# Reading a nanobody interface against dihydroorotate dehydrogenase

The target is a protein from Candidatus Pelagibacterales annotated as dihydroorotate dehydrogenase, possibly just one domain of it.

Target sequence: MNFDFVYKICTKSEWSEAKQNNVFKGTALDLKDGYIHFSDKDQVKQTLNKFYINQTNLIILKVDALKLKNLVWEQSTDGNMFPHLYSDLDLDFVVKEYMIDLKDDGKHNLPDEL

Starting nanobody: EVQLVESGGGLVQAGGSLRLSCAASGFTNEELIDYWYRQAPGKEREWVAAINQGGRQNYADSVKGRFTISRDNSKNTVYLQMNSLKPEDTAVYYCNVIVKGLGGKIKNYWGQGTQVTVSS

The target site combines an N-terminal loop bearing Phe3, the acidic residues Asp40 and Asp42, and a stretch from Asp64 to Met81 that includes Leu66 and Trp73. Numbering is sequential along each chain and follows no antibody scheme. Every structure and every effect on binding described here comes from computation, not experiment.

Each step alters the current lead, the best binder so far, and is compared with it. Substituted residues always belong to the binder.

## Step 1: Q53D

Problem: Gln53 in CDR2 only grazes target Met1. What does a shorter, acidic side chain do?

Solution: Predicted binding is stronger, and Q53D is carried forward. Asp53 hydrogen-bonds to target Asn2, probably turning a marginal contact into a useful one.

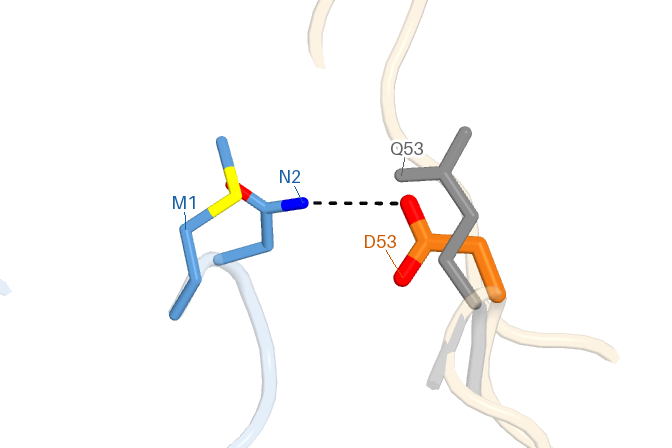
Q53D beside target Met1 and Asn2, with the old side chain gray, the new one orange and target residues blue. Dashes in these pictures mark polar contacts in a single prediction; the text counts only contacts that most of the models share.

## Step 2: N58E

Problem: Asn58 in CDR2 rests against target Leu66 and hydrogen-bonds to its backbone. How does glutamate compare?

Solution: It underperforms in silico and is dropped. Glu58 touches target Leu66 and Lys67 but lacks the hydrogen bond, and its charge lies near target Asp64, a likely source of repulsion.

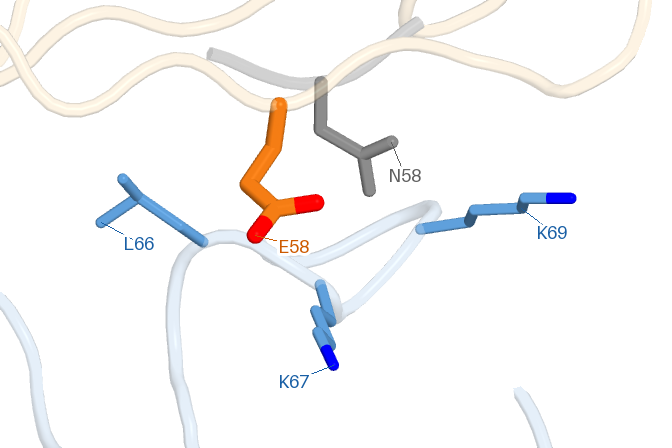
N58E with target Leu66, Lys67 and Lys69.

## Step 3: Y35N, N58S, Y59F

Problem: Tyr35 in CDR1 lightly touches target Leu71 and Trp73, Asn58 bonds to target Leu66, and Tyr59 in CDR2 skims target Lys69. What if all three change?

Solution: Predicted binding is far weaker, so the lead stays. The variant cannot be placed reliably on the target, and no single substitution can be blamed.

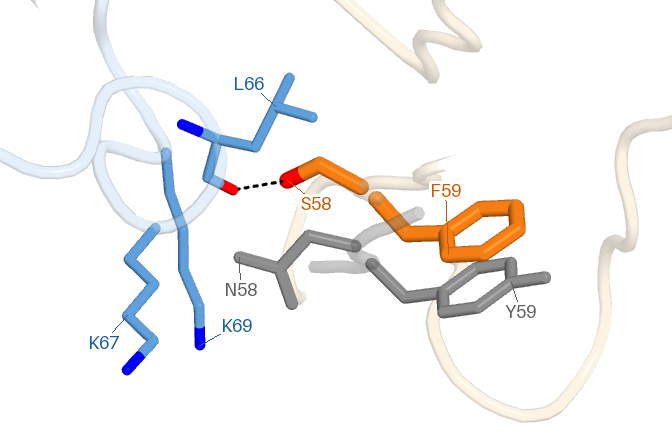
N58S and Y59F with target Leu66, Lys67 and Lys69.

## Step 4: N58D, Y59W, K100G

Problem: Lys100 in CDR3 lies against target Phe3 and forms salt bridges with target Asp40 and Asp42. What happens when it changes along with Asn58 and Tyr59, the neighbors of target Leu66 and Lys69?

Solution: The set is predicted to weaken binding greatly and is discarded. No dependable pose emerges. Glycine cannot make the salt bridges, though the other substitutions may also contribute.

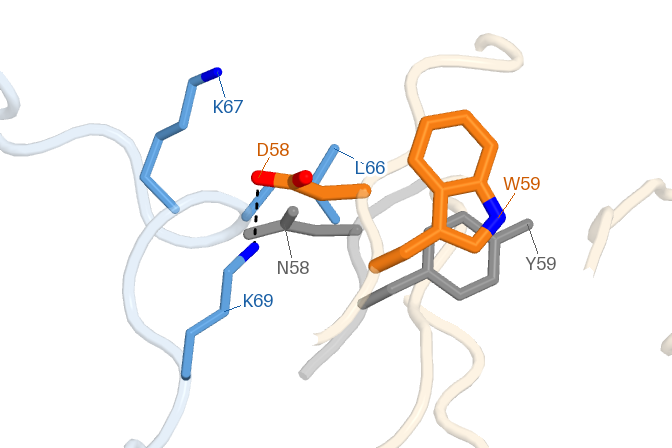
N58D and Y59W with target Leu66, Lys67 and Lys69.

## Step 5: I33Y, Y59E

Problem: Ile33 in CDR1 contacts target Phe3 and Leu66, while Tyr59 just reaches target Lys69. How do a ring and an acid fare?

Solution: The pair underperforms in silico, leaving the lead unchanged. Its pose is uncertain. Tyrosine may crowd the space isoleucine fills, but its effect is not isolated.

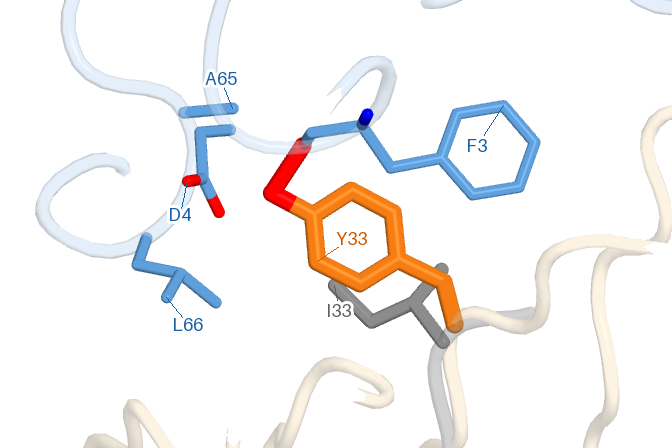
I33Y with target Phe3, Asp4, Ala65 and Leu66.

## Step 6: Q57M

Problem: Gln57 in CDR2 brushes target Leu66. What does nonpolar methionine do here?

Solution: Predicted binding is about the same, and the lead keeps glutamine. Met57 makes no lasting target contact, suggesting a peripheral position.

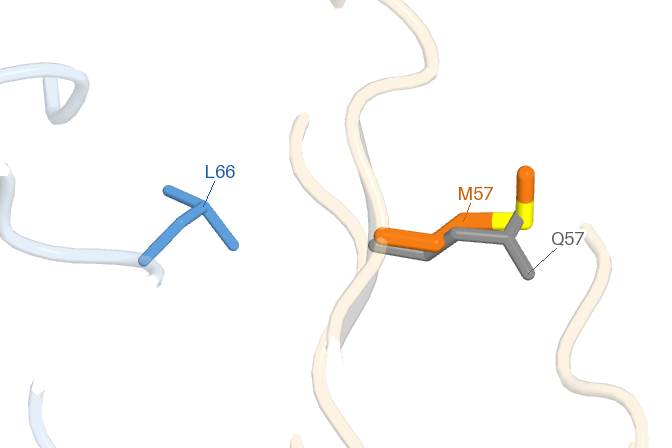
Q57M near target Leu66.

## Step 7: D34A, K105R, N108A

Problem: Asp34 in CDR1 and Lys105 in CDR3 have no stable target partner. Asn108 in CDR3 bonds to the backbone of target Trp73 and touches target Met81. What is the combined effect of replacing them?

Solution: The variant outperforms in silico and becomes the current lead. Ala34 has no target partner either, and Ala108 retains only the Met81 contact. Arg105 bonds to the backbone of target Asp78 and leans on target Asn80, while binder Ile106 gains a backbone-to-backbone hydrogen bond with target Met81. CDR3 may sit better, but the credit belongs to the set.

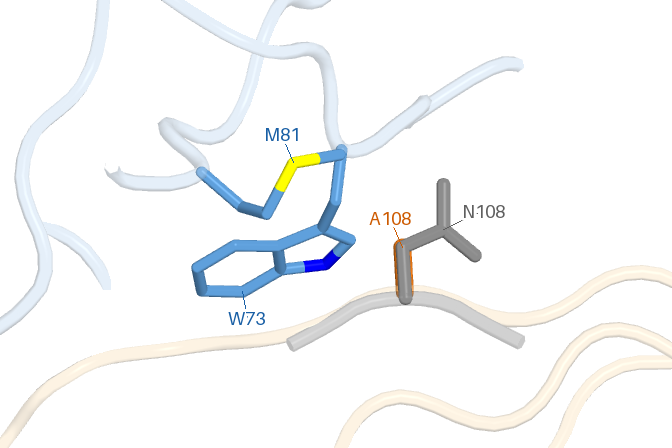
N108A with target Trp73 and Met81.

## Step 8: E31L

Problem: Glu31 in CDR1 touches and hydrogen-bonds to target Asn2. Can leucine take its place?

Solution: E31L is predicted to weaken binding and is not kept. Leu31 has no consistent target contact. Binder Leu32 now meets target Phe3, but binder Ile98 and Lys100 lose it. The polar link to Asn2 may help position this region.

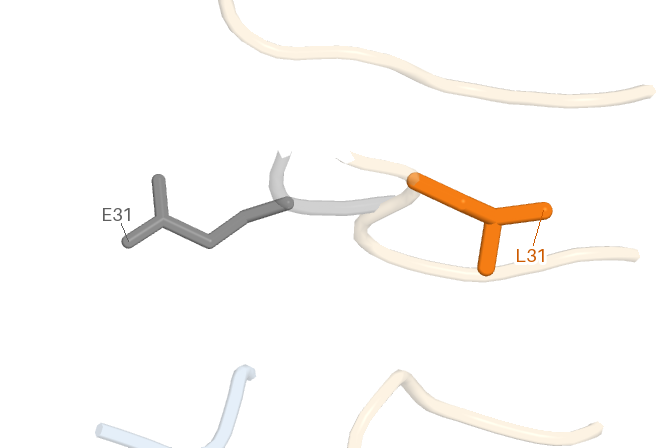
E31L, with the old binder laid onto the new pose and no target residue close enough to draw.

## Step 9: N58Y

Problem: Asn58 still touches target Leu66 and bonds to its backbone. What does a large aromatic residue do?

Solution: Predicted binding is weaker, so asparagine stays. Tyr58 lies against target Leu66 and Lys67 without the bond. Hydrogen bonds from binder Glu31, Tyr35 and Ile106 also disappear, suggesting that the bulk shifts the whole binder.

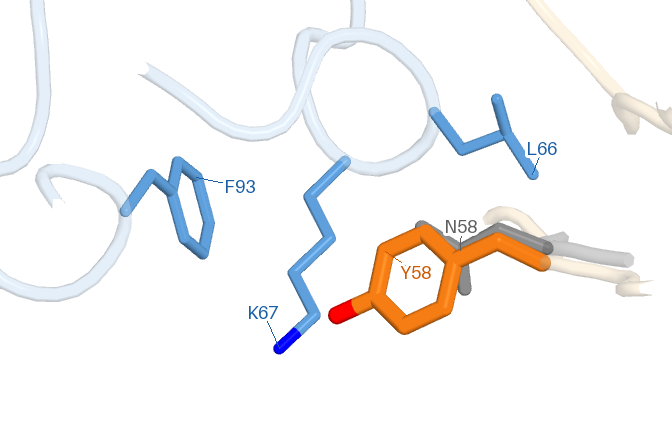
N58Y with target Leu66, Lys67 and Phe93.

## Step 10: K100D

Problem: Lys100 touches target Asn2 and Phe3 and pairs with target Asp40 and Asp42. What follows from reversing its charge?

Solution: The variant underperforms by a wide margin in silico and is rejected. It has no reliable pose. Losing the salt bridges is the likely cause, compounded by placing an acid near acids.

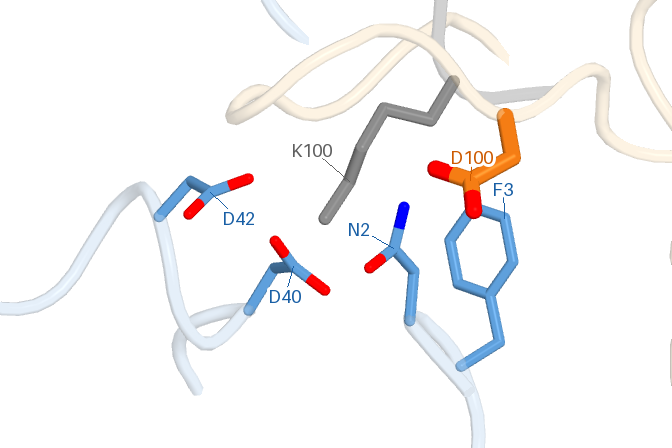
K100D laid onto the earlier design's pose, with target Asn2, Phe3, Asp40 and Asp42.

## Step 11: L32Y, N58G, I106V

Problem: Leu32 in CDR1 grazes target Phe3, and Asn58 bonds to target Leu66. Ile106 in CDR3 contacts target Asp40, Trp73 and Met81, with backbone hydrogen bonds involving target Asn80 and Met81. What if the first grows and the others shrink?

Solution: Predicted binding is essentially unchanged, and the lead stands. Tyr32 and Gly58 only skim their partners. Val106 keeps the backbone bonds and touches target Phe3, Trp73 and Met81, while binder Tyr37 gains contact with target Val72. The Asn58 bond therefore seems dispensable here, although gains could mask a loss.

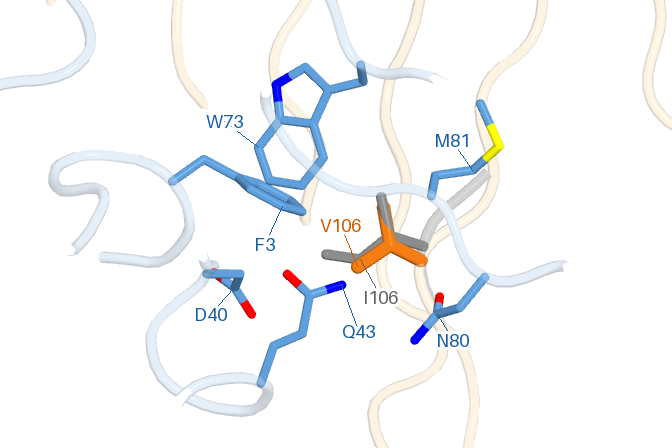
I106V with target Phe3, Asp40, Gln43, Trp73, Asn80 and Met81.

## Step 12: Y35F, R56Q, R105L

Problem: Tyr35 hydrogen-bonds to target Trp73. Arg56 in CDR2 pairs with target Asp64 and rests on target Leu66, and Arg105 engages target Asp78 and Asn80. How do less polar replacements fare?

Solution: Together they are predicted to weaken binding, and none is kept. Phe35 only brushes target Leu71 and Trp73, Gln56 keeps Leu66 without the salt bridge, and Leu105 loses steady contact. The polar losses may add up, but their shares are unknown.

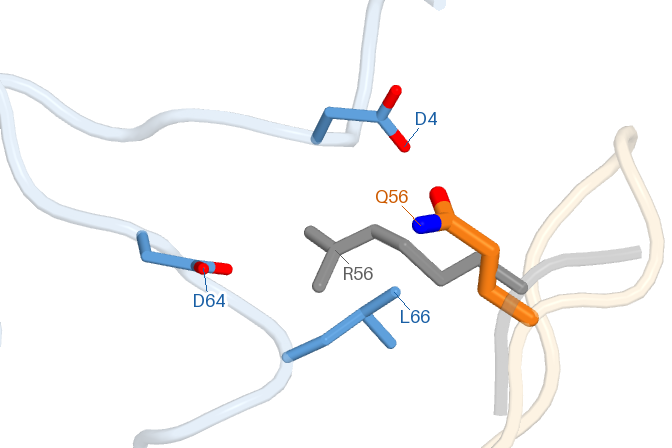
R56Q with target Asp4, Asp64 and Leu66.

## Step 13: I33P, N58R, V99I

Problem: Ile33 rests on target Phe3, Val99 in CDR3 grazes it, and Asn58 bonds to target Leu66. What comes of replacing all three?

Solution: Predicted binding is much weaker, and the lead is retained. No trustworthy pose results. Proline could distort the backbone and arginine could crowd its site, but neither is tested alone.

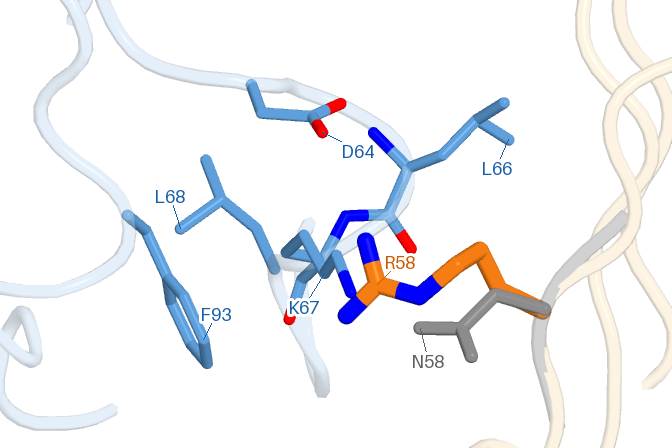
N58R laid onto the earlier design's pose, with target Asp64, Leu66, Lys67, Leu68 and Phe93.

## Step 14: N52Y, K100L

Problem: Asn52 in CDR2 bonds to target Asp4 and touches target Leu66, while Lys100 pairs with target Asp40 and Asp42. Can more hydrophobic residues serve?

Solution: The pair underperforms heavily in silico and is set aside. Its placement is unresolved. Leucine cannot form salt bridges, which fits the other results at position 100, though Tyr52 may add to the loss.

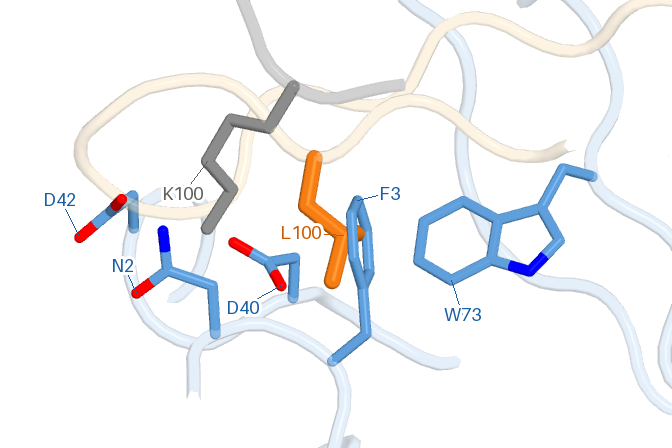
K100L laid onto the earlier design's pose, with target Asn2, Phe3, Asp40, Asp42 and Trp73.

## Step 15: Y35F, R105Y

Problem: Tyr35 bonds to target Trp73, and Arg105 bonds to the backbone of target Asp78 while touching target Asn80. What do these aromatic replacements do?

Solution: Predicted binding is far weaker, so both are dropped. Phe35 lies on Trp73 and Tyr105 on Asn80, without either hydrogen bond. Y35F also appears in step 12, casting suspicion on the missing hydroxyl, but the contacts do not explain so large a drop.

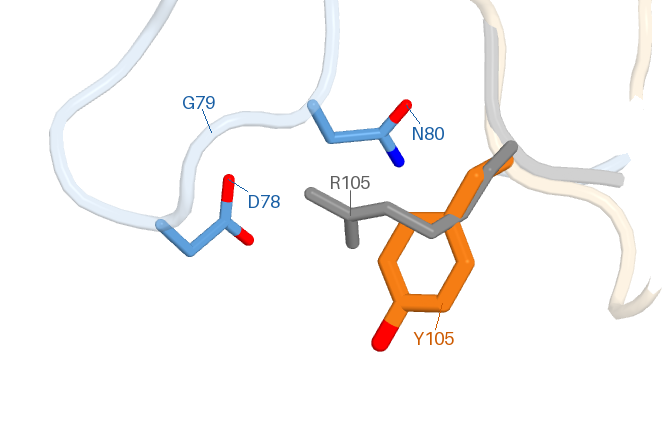
R105Y with target Asp78, Gly79 and Asn80.

## Step 16: R105A

Problem: Arg105 reaches target Asp78 and Asn80. What happens when it alone is trimmed to alanine?

Solution: The variant performs about equally in silico, and arginine stays. Ala105 makes no regular target contact. Binder Tyr35 also loses its bond to target Trp73, and binder Ile106 and Ala108 lose links to target Met81. None of these contacts seems essential, so arginine's reach is unlikely to explain step 7 alone.

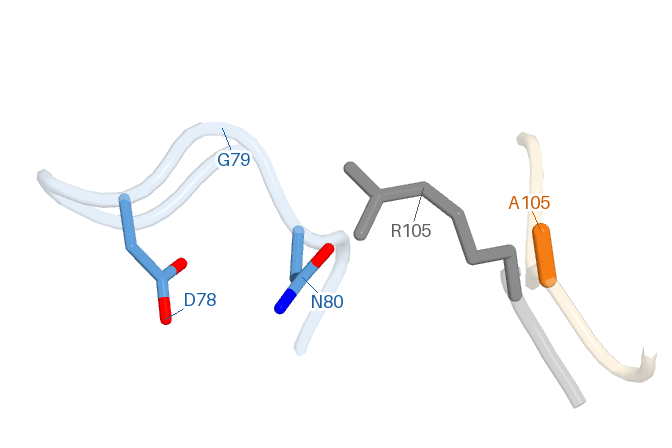
R105A with target Asp78, Gly79 and Asn80.

## Step 17: L32Y, I98V

Problem: Leu32 skims target Phe3, and Ile98 in CDR3 sits against target Phe3 and Trp73. What results from enlarging one and shortening the other?

Solution: The pair is predicted to strengthen binding and is carried forward. Tyr32 still only skims Phe3, and Val98 keeps both aromatic partners. Binder Tyr37 gains contact with target Val72, although binder Asp53 now lies near the like charge of target Asp4. Valine may allow a closer fit, but neither substitution is isolated.

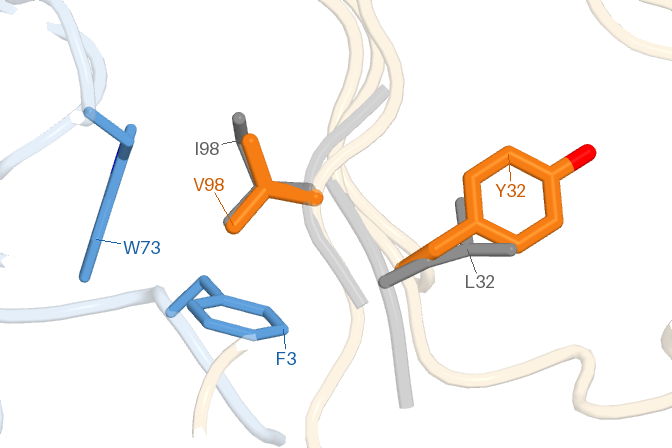
I98V and L32Y with target Phe3 and Trp73.

## The resulting design

The best design overall carries L32Y, D34A, Q53D, I98V, K105R and N108A. Its predicted binding is far stronger than that of the starting nanobody, and its modelled interface is moderately confident.

Final nanobody: EVQLVESGGGLVQAGGSLRLSCAASGFTNEEYIAYWYRQAPGKEREWVAAINDGGRQNYADSVKGRFTISRDNSKNTVYLQMNSLKPEDTAVYYCNVVVKGLGGRIKAYWGQGTQVTVSS

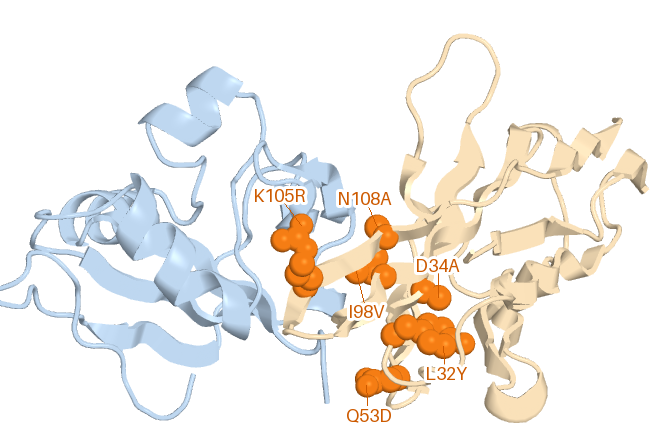
The whole final complex, with the target pale blue, the binder pale orange and side chains that differ from the start as orange spheres.

## What this target wants

The predictions most clearly favor a positive side chain at binder position 100, facing target Asp40 and Asp42. Every variant lacking that lysine has far weaker predicted binding.

Compact hydrophobic residues at binder positions 33, 98 and 106 cover target Phe3, with the latter two also meeting target Trp73. The Ile106 backbone bonds to target Asn80 and Met81. Near target Asn2, the predictions favor polar residues, with Glu31 over leucine and Asp53 over glutamine.

Binder Tyr35, Asn52 and Arg56, which meet target Trp73, Asp4 and Asp64 respectively, look worth keeping, though each is changed only in combination. Framework residues Tyr37, Trp47 and Asp61 extend the interface over target Lys69, Leu71 and Val72 and remain untested.

Binder position 57 tolerates methionine, and 105 tolerates alanine. The predictions argue against glutamate or bulky residues at 58, leucine at 31 and, above all, an acid at 100.